# Reshaping a Three-Helix Minibinder on a YceI Family Protein

The surface covered by this binder has two characters. One part is a leucine-rich helix near the start of the target chain, greasy but edged with polar groups and a lysine. The other is a patch of neighboring strands, where small nonpolar residues sit among charged and aromatic ones. The target is a YceI family protein from *Mucilaginibacter*, and the binder is a 67-residue minibinder. Everything below, structures and changes in binding alike, is a computational model's prediction, not an observation.

Target sequence: MKTKLILLSLLCLSQTILLAQKKVAIDTKTSLLKWTGHAEIGTYAPSGTLNLWEGVVYLKGDEITAALLTVDMKSMKQENSDLVNHLKSEDFFDVEKYSVSTIKINSIRNGKAYGQITMKNKTQAFECPIAITKTGGELSVTGKAIIDRTKYGIIYNSGSFFSGLGDHAIKNTFDVAFNIVVNL

Starting binder sequence: SLFESEKELEKFMNLYEKKHPKEFKEALKLAEKIAKKGVKNMTEEEQQQLISIQFDFYLAGKEDENQ

Co-folded model of the target and the binder:
């Protein structure tokens, strides 16, 4: 009881400027997420976009020390509407039930971000090489995350599971190329 | 701020405690440690831990609102 009030008080103080770090919102309109799937065999690699719903970074000077991003899974977009509808369905991302995916960045060191991704209510650790550039009061974080969908229970078209779908087998990994923008 | 109000923070903290009681006890241990030595003596690692805890509370609350 007492310790719970202490924690609440510490967290309330941290909402101001007590911590040595500044909290800055991610520019969700300028930031880009581009996903790419890959056929198991051949060169078919459909790509599309996703929108960030919200994001924050913590800064020590110009260095990012932590971040939280939420992705609007219903915003998934690609020119082939049949493909998108299938990816949004219960066979894949089930976006009506799991409309938000989250990325929690715990640390950045040696050119890599370390954290956790939550998709379809499953949480997996991840790490990702990133590049950070600063131009005219703007920080840009770029990179490509490689994500194994099967760790999130998405096994659709992973070979022998649904062989009746023919040569549409999809690799277990997909890519998300990102450009995350923060206005300083 | 990450939270709209102190009431929202408390609400999300309570939701997190319900879902993750073991992890919540670790957060309480951290709070006691910081209080005992004084907030001015908080380390950078402890600051990062508090930020991580805020994220956990926020996500627990937003997950509940999206149900």
């Amino acid at each position: 009881m007492k310790t719970k009030l202490i924690l609440l008080s510490l967290l309330c103080l941290s909402q101001t400027i007590l911590l040595a770090q500044k909290k800055v919102a991610i520019d969700t309109k300028t930031s880009l997420l581009k996903w790419t799937g890959h056929a198991e065999i051949g060169t078919y690699a459909p790509s599309g976009t996703l929108n960030l719903w919200e994001g924050v970074v913590y800064l020590k000077g110009d260095e990012i020390t932590a971040a939280l991003l939420t992705v609007d899974m219903k915003s998934m977009k690609q020119e082939n509407s049949d493909l998108v509808n299938h990816l949004k369905s219960e066979d894949f991302f089930d976006v009506e039930k799991y409309s938000v995916s989250t990325i929690k960045i715990n640390s950045i060191r040696n050119g890599k971000a370390y954290g956790q991704i939550t998709m379809k209510n499953k949480t997996q650790a991840f790490e990702c090489p990133i590049a950070i550039t600063k131009t005219g009061g703007e920080l840009s974080v770029t990179g490509k995350a490689i994500i194994d969908r099967t760790k999130y229970g998405i096994i659709y078209n992973s070979g022998s599971f649904f062989s009746g779908l023919g040569d549409h087998a999809i690799k277990n990994t997909f890519d998300v190329a990102f450009n995350i923008v923060v206005n300083l | 701020s990450l939270f709209e109000s102190e009431k929202e923070l408390e609400k999300f903290m309570n939701l997190y405690e319900k879902k993750h009681p073991k992890e919540f006890k670790e957060a309480l241990k951290l709070a006691e440690k910081i209080a005992k030595k004084g907030v001015k003596n908080m380390t950078e690692e402890e600051q990062q831990q508090l930020i991580s805890i805020q994220f956990d509370f926020y996500l627990a609350g937003k997950e509940d609102e999206n149900q």

In the starting model, binder helices 1 and 2 lay mostly against the target's leucine-rich helix. Binder helix 3 ran from that helix onto the strands. Each candidate below was compared with the working design, meaning the best predicted binder so far.

## Helix 3 over the strands

Binding was evaluated computationally for F55Y, which hurt predicted binding relative to the starting design. Binder Phe55, on helix 3, had packed against target Val56, Tyr58, Ala66, Ala67, Leu68 and Lys104. The tyrosine model was too uncertain for its contacts to be read. A plausible reason is that the added hydroxyl suited this largely nonpolar pocket poorly. Phe55 stayed.

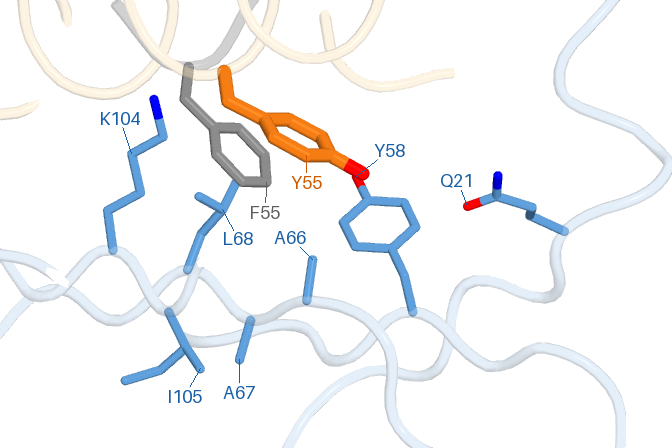
Binder substitution F55Y near target Tyr58, Ala66, Leu68 and Lys104, with the old side chain gray, the new one orange and target residues blue. Each close-up shows one of several predicted models, with close polar atoms joined by dashes; a bond that most other predictions lack is treated as absent in the text.

For L28R/I51F/Q54N/L59W, the model expected binding to fall far below that of the working design. Binder Leu28, on helix 2, had packed on target Thr3, Lys4 and Leu7. On helix 3, Ile51 had touched Tyr58, Gln54 had hydrogen-bonded to Ser14 and Gln15, and Leu59 had packed on Leu68 and Thr102. No reliable new arrangement emerged. Arg28 may have been unwelcome beside the like-charged target Lys4, but the four effects cannot be separated. None was kept.

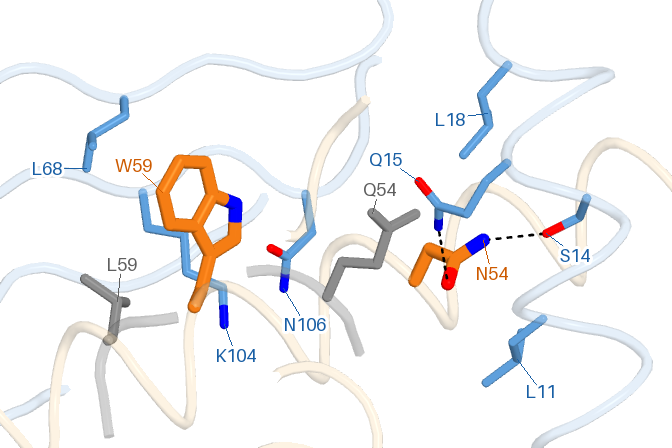
Binder substitutions L59W and Q54N near target Leu11, Gln15, Leu68 and Lys104.

For the L59E candidate, the predicted strength of binding shrank. Binder Leu59 had rested on target Leu68 and Thr102, and the model could not place its replacement with confidence. Glutamate's negative charge was probably a poor match for the nonpolar side chain of Leu68. The working design was still the starting one.

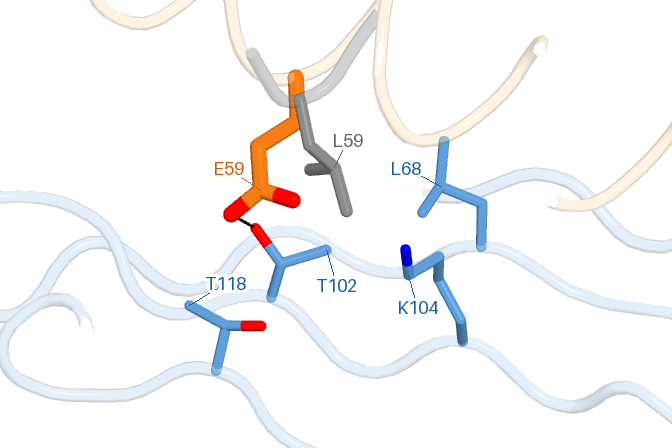
Binder substitution L59E near target Leu68, Thr102, Lys104 and Thr118.

## The end of helix 3

With N66H swapped in, the binder ended up, by prediction, a far stronger one. Asn66, near the end of binder helix 3, had made only marginal contact with target Val100. His66 packed on target Trp53, Asp72, Ser99 and Val100, and hydrogen-bonded to Asp72 and Ser99. Histidine probably suited this mixed site because its ring is aromatic yet can also form hydrogen bonds. N66H became part of the working design.

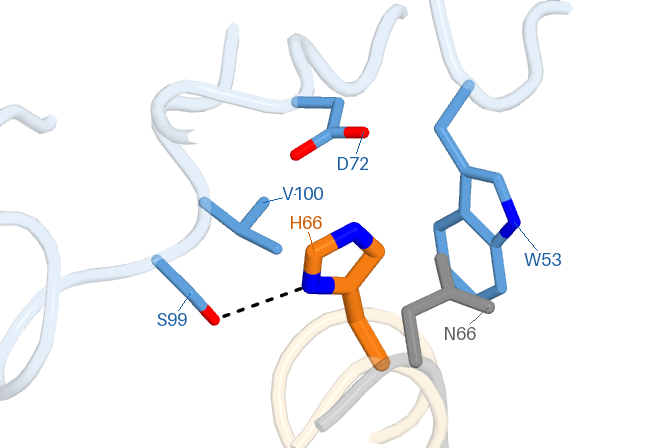
Binder substitution N66H near target Trp53, Asp72, Ser99 and Val100, with the old binder laid onto the new pose.

The L59I candidate was predicted to show weaker binding than this new working design. Binder Ile59 kept leucine's contacts with target Leu68, Thr102 and Lys104. Elsewhere, binder Gln47 and Ile51 lost contact with target Ile17, while Glu44 gained a salt bridge with Lys60. These mixed changes do not clearly explain the decline. Leu59 was retained.

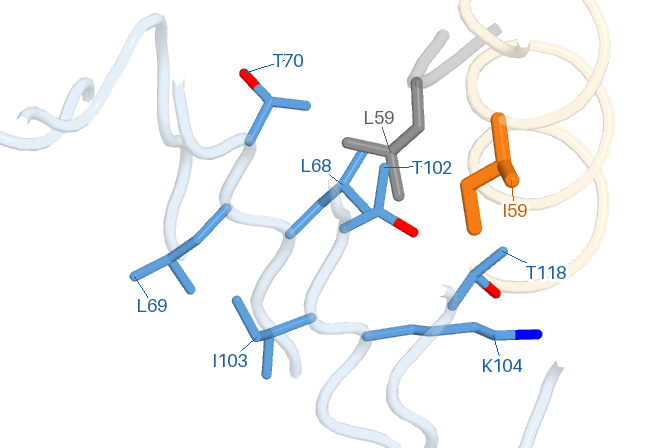
Binder substitution L59I near target Leu68, Thr102, Lys104 and Thr118.

Binding was evaluated in the model for E63H, which hurt it badly. Glu63 had packed on target Val100 from binder helix 3, and His63 did the same. Binder Tyr58 even gained a hydrogen bond to target Glu54. The contacts therefore offer no convincing reason for so large a predicted loss, and Glu63 stayed.

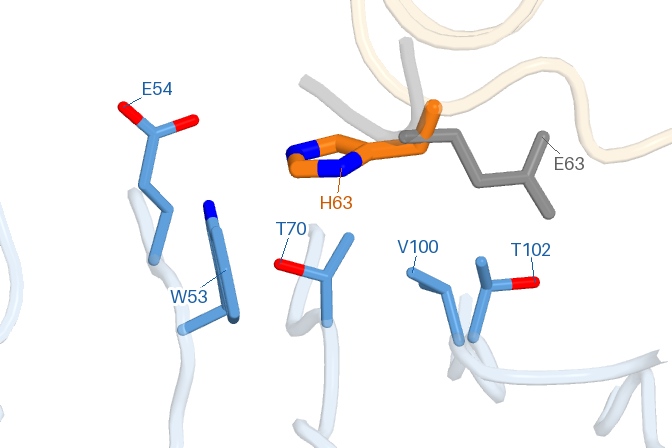
Binder substitution E63H near target Trp53, Glu54, Val100 and Thr102.

For E6Q/I53F/L59M/Q67F, the model expected binding to fall sharply. On binder helix 1, Gln6 kept glutamate's contact with target Cys12 and added Leu8. On helix 3, Phe53 lost the packing of Ile53 on target Leu11, and Met59 kept Leu68 and Thr102 but not Lys104. In the final loop, Phe67 packed on Val100 where Gln67 had hydrogen-bonded to Ser99. Losing that polar contact may have contributed, though nothing here isolates it. The working design was unchanged.

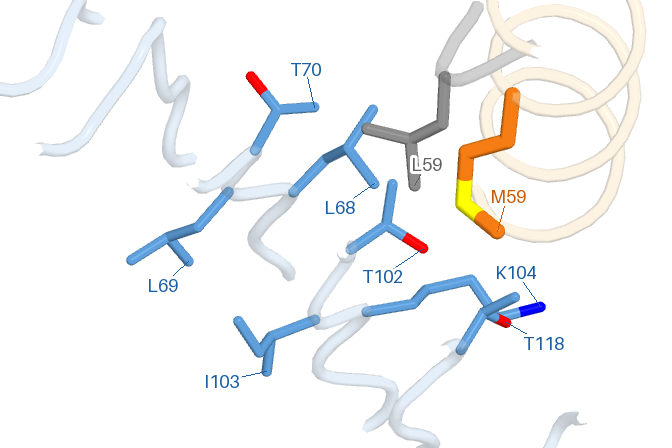
Binder substitution L59M near target Leu68, Thr102, Lys104 and Thr118.

## Helix 1 and the middle of helix 3

For the L9A candidate, the predicted strength of binding persisted at about the same level. Leu9, on binder helix 1, had packed on target Leu8 and Leu11, whereas the smaller Ala9 scarcely reached Leu8. This suggests that Leu9's extra nonpolar surface mattered little to the prediction. With no clear gain, the substitution was not carried forward.

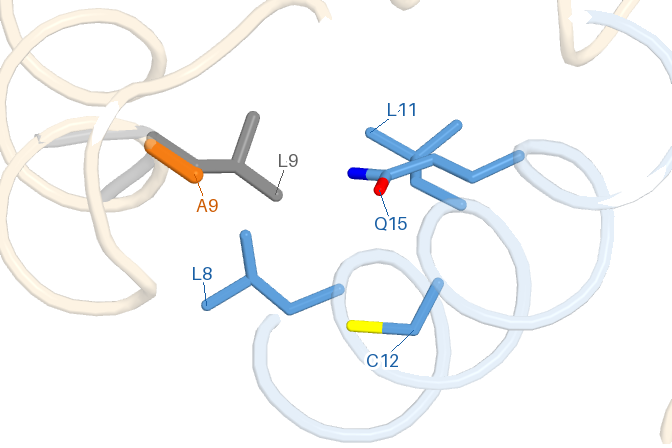
Binder substitution L9A near target Leu8, Leu11, Cys12 and Gln15.

With Q48N swapped in, the binder ended up much weaker by prediction. Neither Gln48 nor Asn48, midway along binder helix 3, held a steady contact with the target in these two models. Nearby, binder Leu50 lost target Leu10, while Gln47 exchanged Ile17 for Leu19. Those shifts do not account for the size of the drop, so its cause remains open. Gln48 stayed.

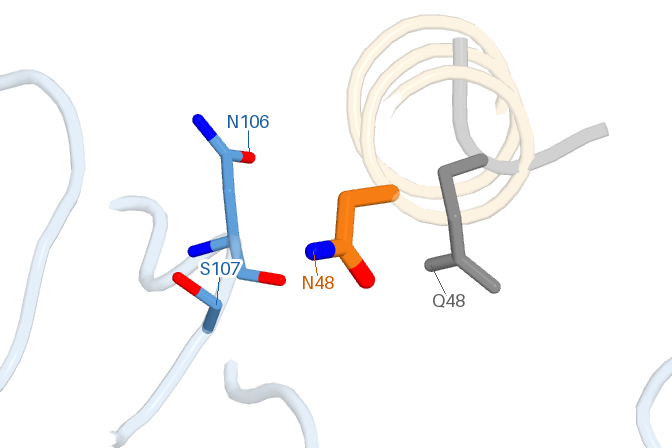
Binder substitution Q48N near target Asn106 and Ser107.

The Q54K candidate was predicted to show far weaker binding than the working design. Binder Gln54 had packed on target Leu11 and hydrogen-bonded to Ser14. Lys54 preserved both contacts and added a hydrogen bond to Tyr58. The contact list alone would not suggest a loss; one possibility is the cost of placing a positive charge beside nonpolar Leu11. Gln54 was kept.

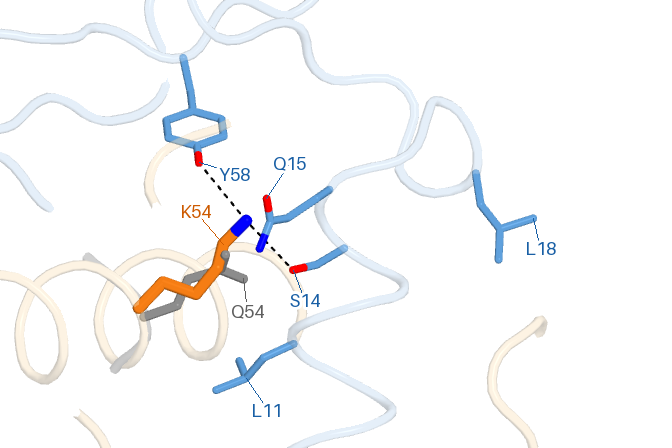
Binder substitution Q54K near target Leu11, Ser14, Gln15 and Tyr58.

Binding was evaluated in the model for M13Y/F24W/Q54L/H66I, which hurt it severely. On binder helix 1, Tyr13 hydrogen-bonded to the backbone of target Lys4 and Leu8. On helix 2, Trp24 kept phenylalanine's packing on Lys4 and Leu7. On helix 3, Leu54 packed on Ser14 and Gln15 but lost the hydrogen bond to Ser14, and Ile66 lost every steady contact His66 had made. Isoleucine's side chain cannot hydrogen-bond to Asp72 or Ser99, a likely but unisolated contributor. All four substitutions were dropped.

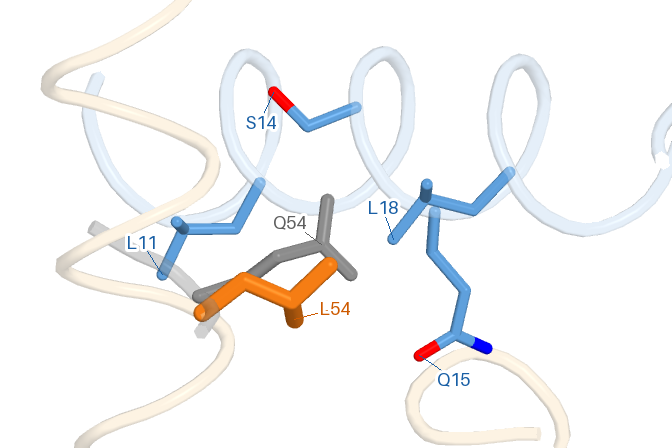
Binder substitution Q54L near target Leu11, Ser14, Gln15 and Leu18.

For L9M/I53L/Q54Y/H66N, the model expected binding to fall. Binder Met9 kept target Leu8 and Leu11 and added Cys12 and Gln15. Leu53 made only slight contact with Leu7 and Leu11, while Tyr54 packed on Gln15 and Leu18 and hydrogen-bonded to Gln15. Asn66 had no steady contact. The exchange at position 66 had already been modelled alone in the opposite direction, with a large gain, so its reversal probably contributed. His66 remained in the working design.

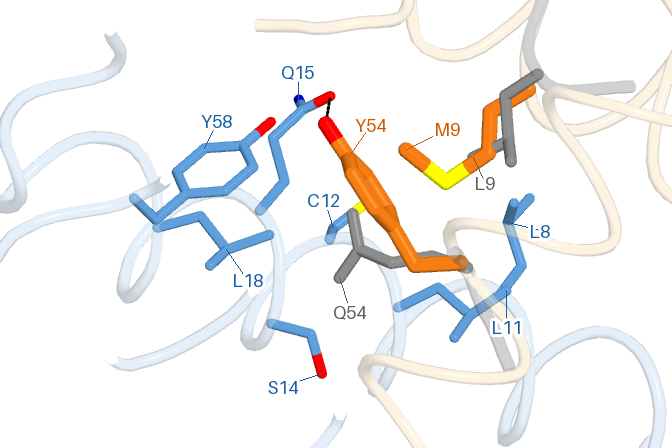
Binder substitutions L9M and Q54Y near target Leu8, Leu11, Gln15 and Leu18.

## Helix 3 from residue 55 to residue 63

For the H20M/L28F/F55Y/L59I candidate, the predicted strength of binding shrank greatly. Binder His20, in a loop, had packed on target Asn121, and Leu28 on Thr3, Lys4 and Leu7. Phe55 and Leu59 had shared target Leu68 and Lys104. No dependable pose showed what replaced these contacts. F55Y and L59I had each weakened predicted binding alone, so either may have contributed. The working design stood.

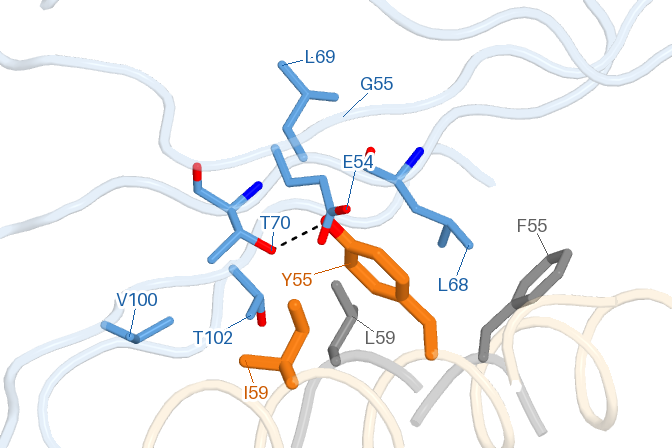
Binder substitutions F55Y and L59I near target Glu54, Leu68, Val100 and Thr102.

With K62E swapped in, the binder ended up far weaker by prediction. Lys62, on binder helix 3, had packed on target Glu54 and formed a salt bridge with it. Glu62 instead placed a second negative charge close to that residue. Repulsion between like charges is the likeliest reason. Lys62 was retained.

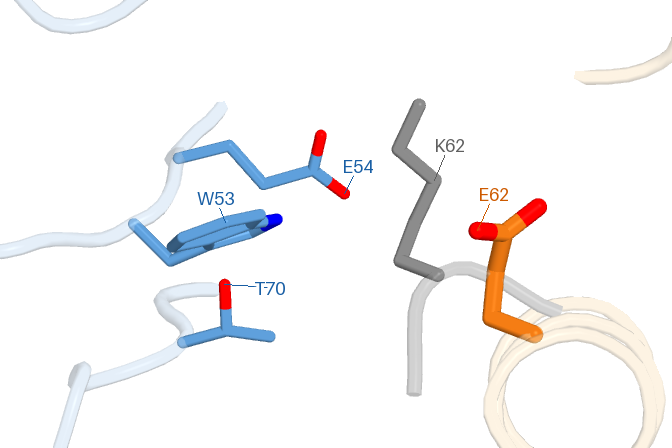
Binder substitution K62E near target Trp53, Glu54 and Thr70.

The F55M/L59I/K62L/E63H candidate was predicted to show stronger binding than the working design. Binder Met55 kept most of phenylalanine's contacts and touched target Ala67, while Ile59 held Leu68 and Lys104. Leu62 gave up the salt bridge with Glu54 but packed on Thr70 and Val100. His63 packed on Val100, Ser101, Thr102 and Thr118 and hydrogen-bonded to Thr102. L59I and E63H had each looked harmful alone, so their effects probably depended on their neighbors. All four joined N66H in the working design.

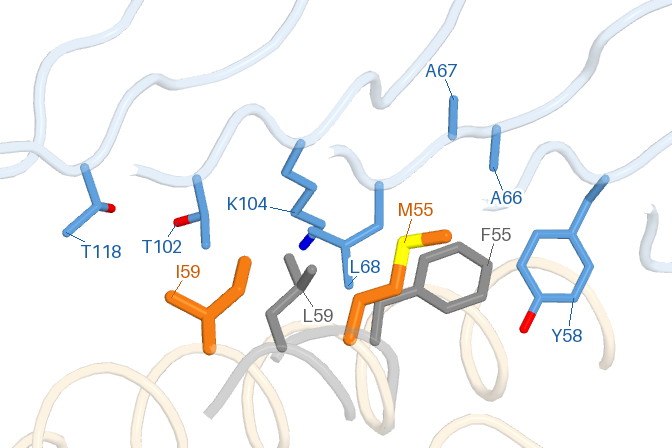
Binder substitutions F55M and L59I near target Tyr58, Ala66, Leu68 and Lys104.

## Helix 2, the first loop and their neighbors

Binding was evaluated in the model for L28I/E32R/F57R/L62I, which hurt it severely. On binder helix 2, Ile28 lost target Lys4 but kept Thr3 and Leu7, and Arg32 gained a hydrogen bond to Thr3. On helix 3, Ile62 kept Val100 but lost Thr70. Arg57 only grazed Leu11, where Phe57 had packed on both Leu7 and Leu11. A charged side chain probably suited those leucines poorly, though the combination hides its share. The previous residues stayed.

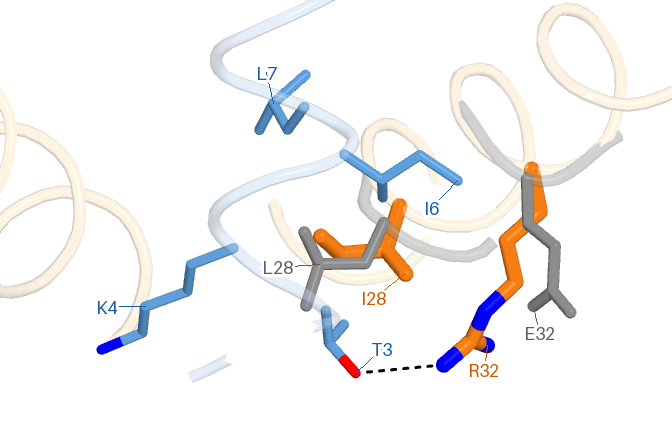
Binder substitutions L28I and E32R near target Thr3, Lys4, Ile6 and Leu7.

For L2I, the model expected binding to hold at about the same level. Leu2, in the binder's first loop, had packed on target Leu68, while Ile2 packed on Val56. Trading one nonpolar contact for another may explain the small effect. Leu2 remained in the working design.

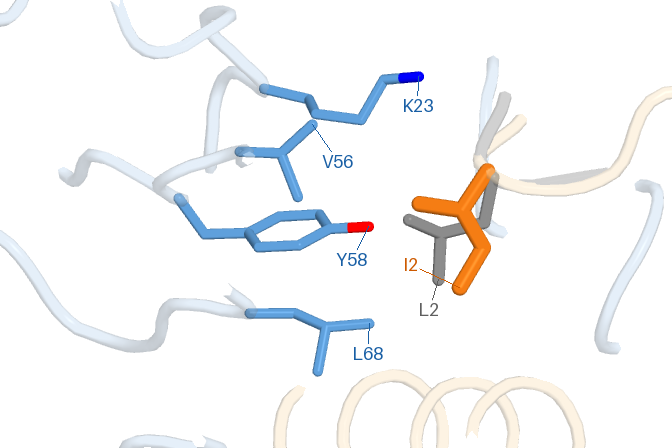
Binder substitution L2I near target Lys23, Val56, Tyr58 and Leu68.

For the S1Y/N14D/Q48W/L50F candidate, the predicted strength of binding shrank greatly. Binder Tyr1 kept its packing on target Gln15 but lost hydrogen bonds to Gln15 and Lys23. Asp14 formed a salt bridge with Lys4, and Phe50 reached Leu7, Leu10 and Leu11. Trp48 packed on Ala66 but gave up glutamine's hydrogen bonds to Gln21 and the backbone of Thr65. Those polar losses may have outweighed the added packing, but no single substitution can be blamed. None was adopted.

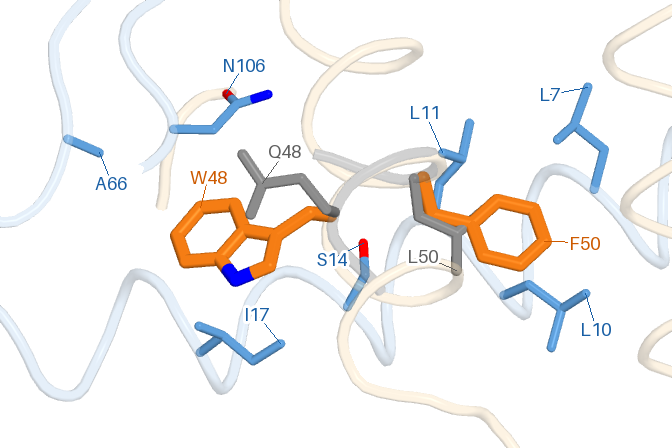
Binder substitutions Q48W and L50F near target Leu7, Leu10, Leu11 and Ala66, with the old binder laid onto the new pose.

The best predicted binder was therefore the starting design carrying F55M/L59I/K62L/E63H/N66H, expected to bind far more strongly than the original.

Final binder sequence: SLFESEKELEKFMNLYEKKHPKEFKEALKLAEKIAKKGVKNMTEEEQQQLISIQMDFYIAGLHDEHQ

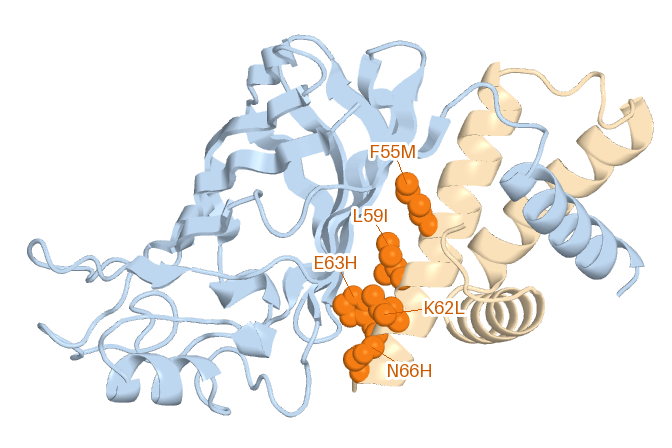
The whole final complex, with the target pale blue, the binder pale orange and the side chains that differ from the start shown as orange spheres.

## What this target wants from a binder

The predictions favor a helix 3 that is mainly nonpolar where it crosses the strands. Position 55 favors a large nonpolar side chain: phenylalanine served well, methionine belonged to the best combination, and tyrosine looked unfavorable. Position 59 also favors a nonpolar residue and disfavors glutamate, but the choice between leucine and isoleucine depended on the surrounding sequence.

Near target Glu54, position 62 should avoid a negative charge. Lysine can pair with Glu54, while leucine worked within the best combination by packing nearby. Histidine at position 66 has the clearest support, having brought a large predicted gain alone. In the final model, however, it kept only its packing on Val100, so its early hydrogen bonds should not be treated as essential. Histidine at 63 was favorable only in company.

In the middle of helix 3, the predictions favor keeping glutamine at 48 and 54. Asparagine at 48 and lysine at 54 each looked costly alone, for reasons the contacts leave unclear. Against the target's leucine-rich helix, nonpolar residues at binder positions 28 and 57 seem the safer choice, although arginine was modelled there only within combinations. Positions 2 and 9 appear more forgiving, since L2I and L9A each changed little.